# Reading the interface between a minibinder and BamD

The binder covers a largely helical surface of BamD, where aromatic and aliphatic side chains lie among charged and polar ones, and extends onto a loop near the end of the target chain. BamD is part of the machinery that assembles bacterial outer membrane proteins.

Target sequence: MKKSLISLAFLSSLWMISGCGQKMTEEQLYAQVLDYQGKQQWSELASTYENLVKSFPKSAKADEHLYNLGMVYANNTKEYQKAIDTWKRLLDKYPQSRLVINTKFMIGYCYANDMKVLDKAREAYQQFLAEYPNHELAPSVQWELDHLGQDISEIDLNLGEEQAKN

Starting binder, 76 residues: DLQPPLAGIYFRVSGGEVYPSDDEEGFEQFVARVAEAVDERQAAAARDPAVRERLRETFRELNRLLAEAFGLDRLQ

In silico complex, binder last:
Amino acid sequence: MKKSLISLAFLSSLWMISGCGQKMTEEQLYAQVLDYQGKQQWSELASTYENLVKSFPKSAKADEHLYNLGMVYANNTKEYQKAIDTWKRLLDKYPQSRLVINTKFMIGYCYANDMKVLDKAREAYQQFLAEYPNHELAPSVQWELDHLGQDISEIDLNLGEEQAKN
Amino acid sequence: DLQPPLAGIYFRVSGGEVYPSDDEEGFEQFVARVAEAVDERQAAAARDPAVRERLRETFRELNRLLAEAFGLDRLQ
């Protein structure tokens, strides 16, 4: 006599669980990104970006999500090796992305300035210059290579120098 | 073309991030970070009007280059 009441409660609970467990849209997950970023909840932000890439690997924005996840790891959580690994995932999964060149630069930058792993930084910068010798960033990459291991506070940037001499 | 020492400053103070716009607020934030990152003599120089003009040109060029990589038209 109580079998039907249990079944109704069970079906109602499954409906609510199924409804609550419904896969979020990419737009809804990105709203979570903005919320966690605004609250400076960096670990939750990183996890939300991972969910975005996992759930929407064919999205036109998947490369952007991986790029930004690497930035969160480098700048906010300071998990530099995770940043490198994340950016390498971008290069592997989205080799035709418009972000490939910037991503290769960021890998070299992170090795040089965040991690201070100068041998890997040199290799990354030299590879960049070999692959993209005429890119707008190439002179800047050469400058970084020439000043490898130097803090910006220790480099004479000639900020006060006139472009034309008296 | 980019001036390599100034481009180096941009990346080291921005961490490779794109500023939301190349308007005056974004530029003033960039200059403030430059002044914090360099030695005191160069920090004073970074506030000079002629130096600020060079920094503004670099800021605009790099922000454009990074925004183009994203396919962004948010600078409209």

All structures and effects on binding described here are computed, with none measured in the laboratory. Each mutant is built on and compared with the baseline, the best design so far, and every substitution is in the binder.

## 1. p.Gly71Leu

Replacing loop residue Gly71 with leucine gives a mutant that ranks lower. The glycine only grazes BamD's Arg98, and with leucine the binder cannot be placed reliably. The loop may need glycine's small size or backbone freedom.

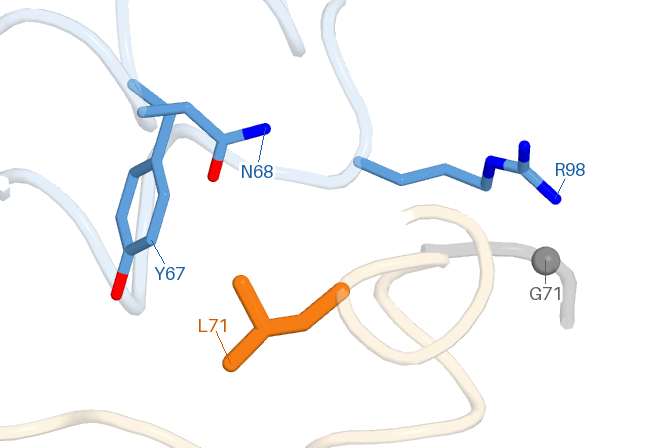
The p.Gly71Leu mutant is laid onto the earlier pose, with the old residue gray, the new one orange and target residues Tyr67, Asn68 and Arg98 blue. The close-ups each come from a single predicted structure, whose polar contacts are dashed; only those that persist from model to model count as bonds in the text.

## 2. p.Phe70Gln

With glutamine replacing Phe70 in helix 4, the modelled interaction gets stronger. Phenylalanine lies against BamD's Glu64, Tyr67 and Leu99, whereas glutamine keeps only Tyr67. Reduced packing does not explain a gain, but a polar amide may suit the neighborhood of the charged Glu64 better than a hydrophobic ring. This mutant becomes the baseline.

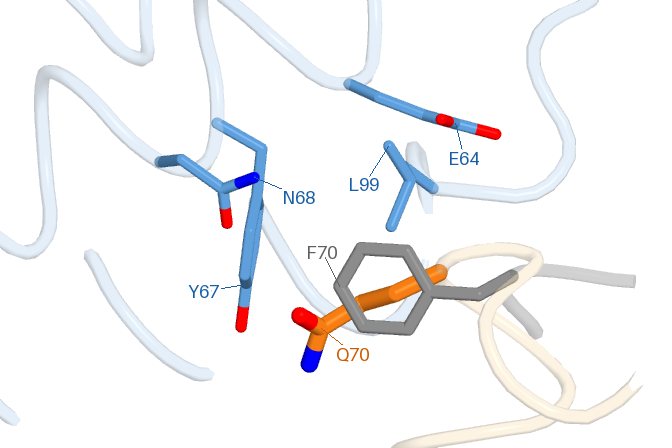
Substitution p.Phe70Gln is shown with target residues Glu64, Tyr67, Asn68 and Leu99.

## 3. p.Val38Leu

Computed binding goes up when loop residue Val38 becomes leucine. Valine brushes BamD's Leu157, and the longer leucine also reaches lightly to Leu159, perhaps covering this hydrophobic pair better. Elsewhere, binder Glu17 gains packing against target Met71, while binder Gln42 loses a hydrogen bond to the backbone of target Asn158. Leu38 is carried forward.

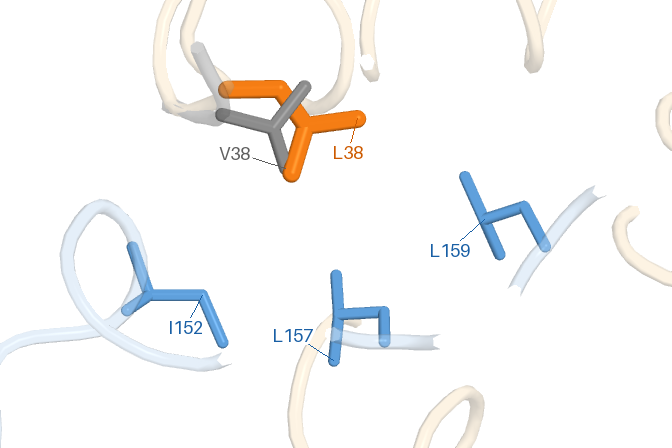
Target residues Ile152, Leu157 and Leu159 appear with p.Val38Leu.

## 4. p.Pro5Ala/p.Leu65Tyr/p.Ala69Leu

This mutant changes position 5 in helix 1 and positions 65 and 69 in helix 4, and it ranks higher. Ala5 rests on BamD's Trp143, as proline does. Tyr65 trades leucine's packing against target Glu136 for glancing contacts with Asn102, His135, Glu136 and Leu137. Where Ala69 only skims the target, Leu69 packs against Leu99 and Asn102 and hydrogen-bonds through its backbone to Arg98. Binder Glu17 loses its packing against target Met71.

Better filling at position 69 is a plausible reason, but the effects of the substitutions cannot be separated here. All three join the baseline.

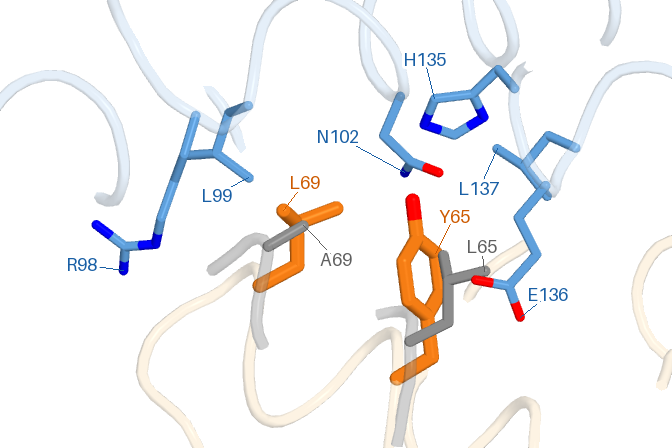
Substitutions p.Leu65Tyr/p.Ala69Leu are shown with target residues Arg98, Leu99, Asn102, His135, Glu136 and Leu137.

## 5. p.Gly71Arg

Arginine at loop position 71 ranks far worse. Glycine hardly meets BamD's Glu64 and Arg98, while arginine forms a salt bridge with the first and presses against the positively charged second. Repulsion may outweigh the bridge, although the loss with uncharged leucine suggests a need for glycine itself. Gly71 stays.

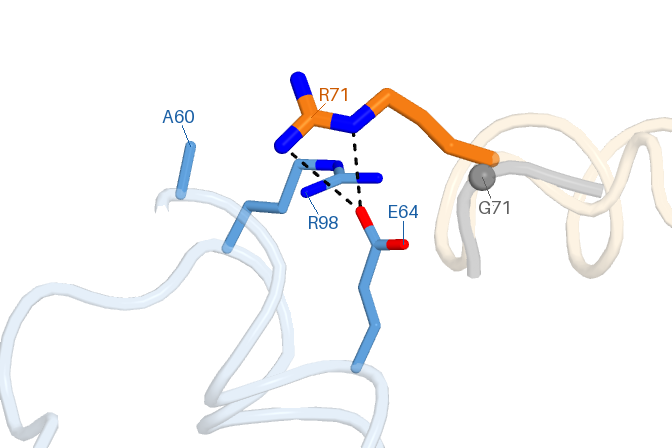
Target residues Ala60, Glu64 and Arg98 accompany p.Gly71Arg.

## 6. p.Ile9Tyr

Exchanging Ile9 in helix 1 for tyrosine is expected to hurt badly. Isoleucine sits against BamD's Leu157, a contact that tyrosine gives up for a faint one with Tyr109. Binder Leu2 and Phe11 gain packing against target Leu159 and Met106 respectively, but binder Gly15 and Glu17 lose contacts with target Asn75. The bulky ring may shift how the binder sits, and it is not kept.

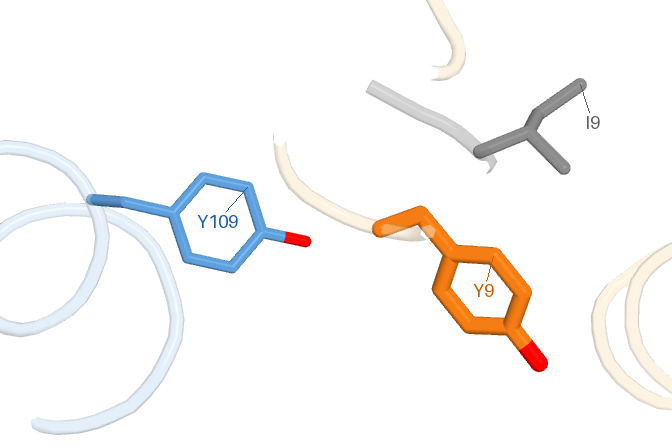
Substitution p.Ile9Tyr appears with target Tyr109, with the old binder laid onto the new pose.

## 7. p.Arg54Lys

Lysine in place of Arg54 in helix 4 leaves computed binding about level. Arginine hydrogen-bonds to the backbone of BamD's Leu159, and lysine finds no consistent partner, so that bond probably contributes little. The baseline retains arginine.

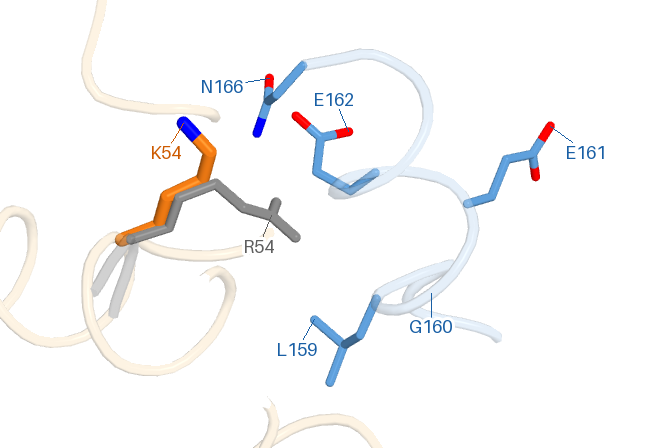
Substitution p.Arg54Lys is drawn with target residues Leu159, Gly160, Glu161, Glu162 and Asn166.

## 8. p.Gly8Gln/p.Arg41Pro/p.Arg74Leu

Together, these three substitutions make the modelled interaction much weaker. In the baseline, Gly8 in helix 1 grazes BamD's Trp143 and Glu144, Arg41 in helix 3 grazes its Asp156, and loop residue Arg74 has no lasting target contact. The mutant's placement is uncertain. Glutamine could crowd the interface, or proline could disrupt helix 3, but no cause is isolated. All three are dropped.

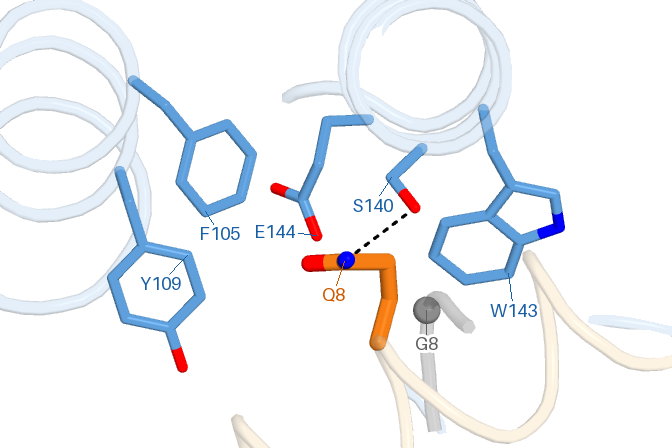
Substitution p.Gly8Gln is shown with target residues Phe105, Tyr109, Ser140, Trp143 and Glu144.

## 9. p.Phe11Ala

Trimming Phe11 in helix 1 to alanine sends computed binding sharply down. The ring nestles against BamD's Phe105, Tyr109 and Leu137, and the residue's backbone hydrogen-bonds to Tyr109. With alanine, no dependable binding arrangement emerges. A methyl group is probably too small to cover this hydrophobic patch, and Phe11 remains.

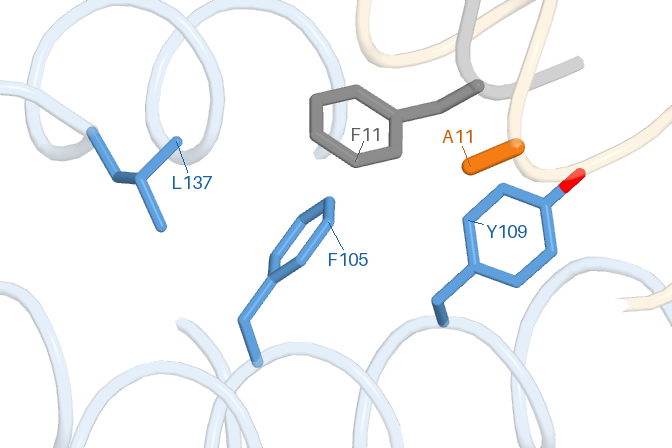
The p.Phe11Ala mutant is overlaid on the earlier pose beside target residues Phe105, Tyr109 and Leu137.

## 10. p.Leu69Phe

Phenylalanine at position 69 of helix 4 ranks lower than leucine. It lies against BamD's Arg98 and Leu99, but lacks leucine's backbone hydrogen bond to Arg98 and its packing against Asn102. A branched side chain seems to fit here better than a larger, flat ring. Leu69 is retained.

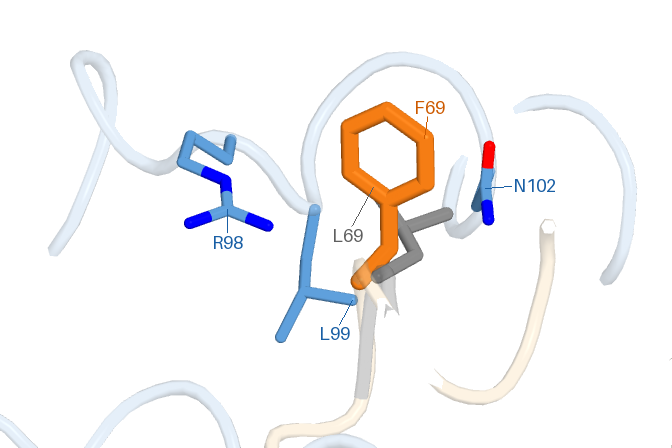
Target residues Arg98, Leu99 and Asn102 are drawn with p.Leu69Phe.

## 11. p.Glu17Asp

Shortening loop residue Glu17 to aspartate makes little difference to the ranking. Glutamate hydrogen-bonds to and rests against BamD's Asn75, whereas aspartate meets Met71. Binder Phe11 and Arg12 also lose packing against target Tyr109, and the contacts do not explain why this is tolerated. The baseline is unchanged.

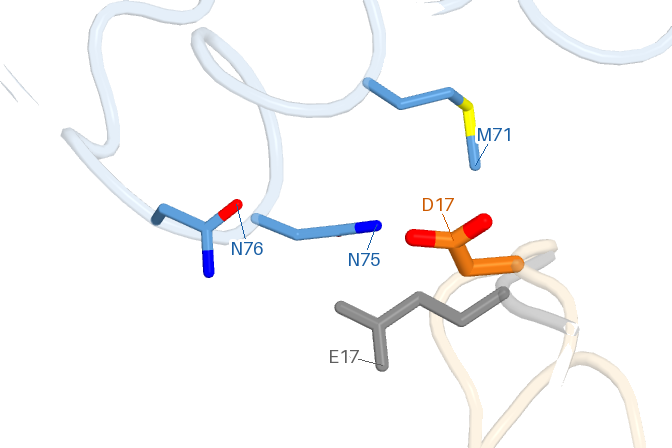
Substitution p.Glu17Asp appears with target residues Met71, Asn75 and Asn76.

## 12. p.Gln29Ala/p.Tyr65Leu/p.Gln70Leu

Alanine at position 29 in helix 2, combined with leucines at 65 and 70 in helix 4, ranks far lower. Position 29 has no stable contact with BamD in either form. Leu65 replaces tyrosine's light contacts with packing against target Leu137, while Leu70 loosens glutamine's contact with target Tyr67 and skims Asn102. Binder Leu69 loses its packing against target Leu99, though binder Gln42 and Ala45 gain packing against target Asp156 and Leu159 respectively.

Helix 4 may sit less well, but no single substitution can be blamed. None is kept.

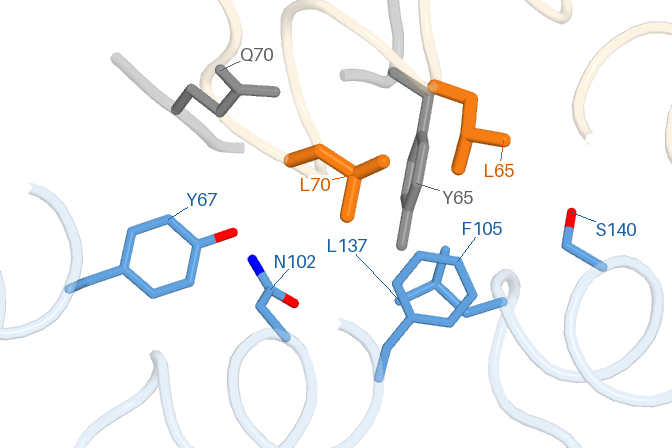
Substitutions p.Tyr65Leu/p.Gln70Leu appear with target residues Tyr67, Asn102, Phe105, Leu137 and Ser140, with the old binder laid onto the new pose.

## 13. p.Arg12Trp

The modelled interaction gets far weaker when Arg12 in helix 1 becomes tryptophan. Arginine lies along BamD's Tyr109, Asn113 and Ile152, forms a salt bridge with Glu144 and hydrogen-bonds to the backbone of Gln150. The mutant cannot be positioned with confidence. A rigid, neutral ring presumably cannot match arginine's combination of reach and charge, and Arg12 stays.

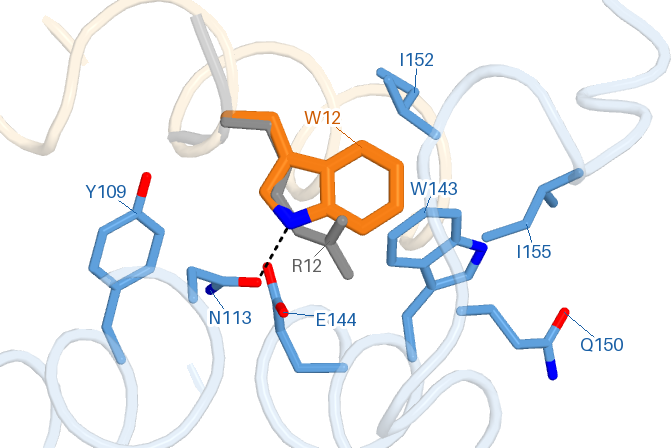
Substitution p.Arg12Trp is shown with target residues including Tyr109, Asn113, Glu144, Gln150 and Ile152.

## 14. p.Ala46Tyr

Enlarging Ala46 in helix 3 to tyrosine is expected to hurt considerably. Alanine lightly touches BamD's Leu159, but tyrosine makes no persistent contact. Binder Val51 moves from target Leu159 to Gln163, while binder Gln42 and Ala45 gain contacts with the same target loop. Binder Arg12 and Glu17 lose packing against target Asn113 and Asn75 respectively. The ring may force an unfavorable rearrangement, and it is discarded.

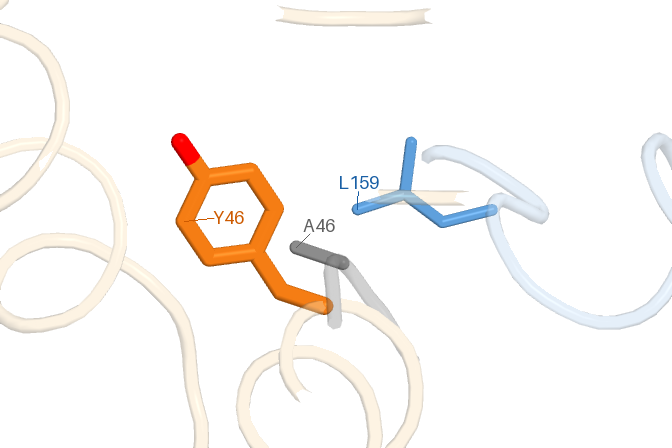
Target Leu159 is drawn with p.Ala46Tyr.

## 15. p.Gly15Met

Methionine at loop position 15 ranks much worse than glycine. The backbone hydrogen bond to BamD's Asn75 survives, but binder Arg12 swaps packing against target Tyr109 for Trp143. Binder Glu17 and Leu69 also lose packing against target Asn75 and Leu99 respectively. Glycine may allow a loop shape that supports these contacts, and it stays in the baseline.

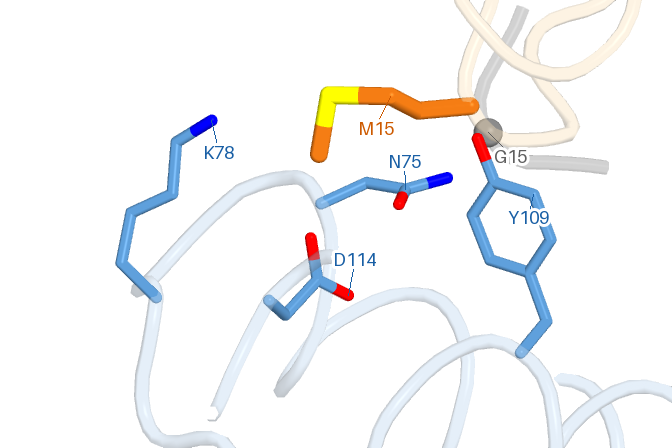
Substitution p.Gly15Met appears with target residues Asn75, Lys78, Tyr109 and Asp114.

## 16. p.Arg12His

Computed binding goes down steeply with histidine at position 12 of helix 1. Arginine reaches BamD's Glu144 and the Gln150 backbone, whereas the mutant has no trustworthy placement. Histidine is shorter and mostly neutral. Taken with the tryptophan result, this suggests that the site needs a long, positive side chain. Arginine is kept.

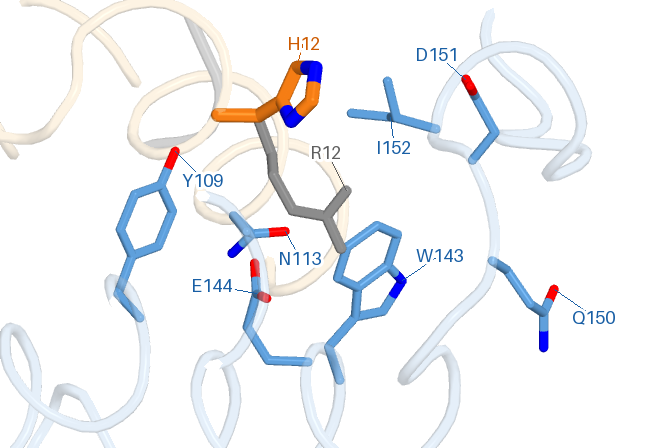
Target residues including Tyr109, Asn113, Glu144, Gln150 and Ile152 accompany p.Arg12His.

## 17. p.Gln42Ile

Changing Gln42 in helix 3 to isoleucine greatly weakens the modelled interaction. Glutamine hydrogen-bonds to the backbone of BamD's Ile155 and Leu157 and packs against the latter. How the mutant would sit is unclear. Isoleucine's side chain cannot form hydrogen bonds, which probably costs the binder its hold on this loop. Gln42 remains.

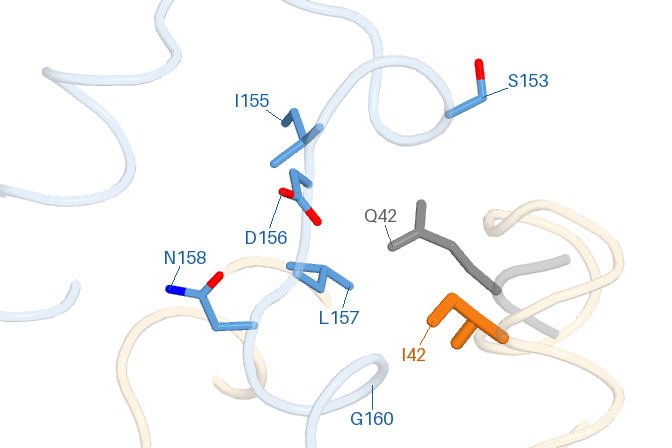
Substitution p.Gln42Ile is drawn with target residues including Ile155, Asp156, Leu157 and Asn158.

## 18. p.Leu2Asn

Asparagine in place of loop residue Leu2 ranks about the same. Leucine brushes BamD's Glu136 and Ser140, while asparagine brushes Leu157, Asn158 and Leu159. Such light, changeable contacts suggest that this end of the binder contributes little. The substitution is not adopted.

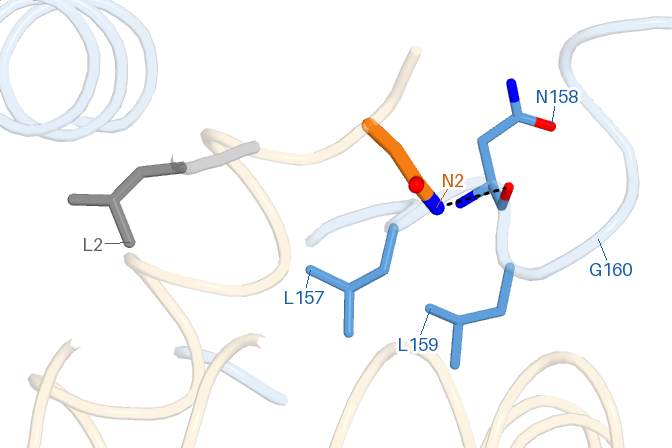
Substitution p.Leu2Asn appears with target residues Leu157, Asn158, Leu159 and Gly160, with the old binder laid onto the new pose.

## What BamD wants from a binder

The best design is mutant 4, which carries p.Pro5Ala/p.Val38Leu/p.Leu65Tyr/p.Ala69Leu/p.Phe70Gln. It ranks far higher than the starting binder, and its interface is predicted with confidence.

Final sequence: DLQPALAGIYFRVSGGEVYPSDDEEGFEQFVARVAEALDERQAAAARDPAVRERLRETFRELNRYLAELQGLDRLQ

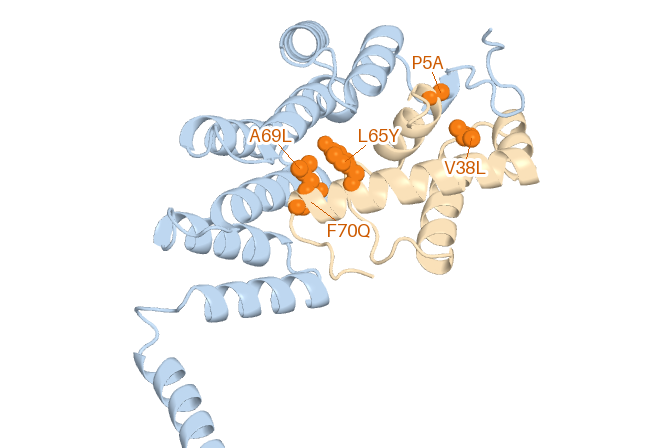
The final complex shows the target in pale blue and the binder in pale orange, with side chains that differ from the start as orange spheres.

The predictions favor an interface built around binder helix 1. Phe11 supplies a large hydrophobic ring for BamD's Phe105, Tyr109 and Leu137, and Arg12 supplies a long, positive side chain for its Glu144 and the Gln150 backbone. Binder Pro4 and Ala5 cover target Trp143.

Along BamD's loop from Ile155 to Leu159, they favor aliphatic side chains at binder positions 9 and 38 and a hydrogen-bonding glutamine at 42. On helix 4, they prefer leucine at 69, against target Leu99 and Asn102, and polar glutamine over phenylalanine at 70, against target Tyr67. Binder positions 2, 17 and 54 tolerate the substitutions tried.

The predictions argue against replacing the binder's loop glycines 15 and 71 with large residues, putting aromatic rings at 9, 12, 46 or 69, shrinking Phe11, or giving up the amide of Gln42.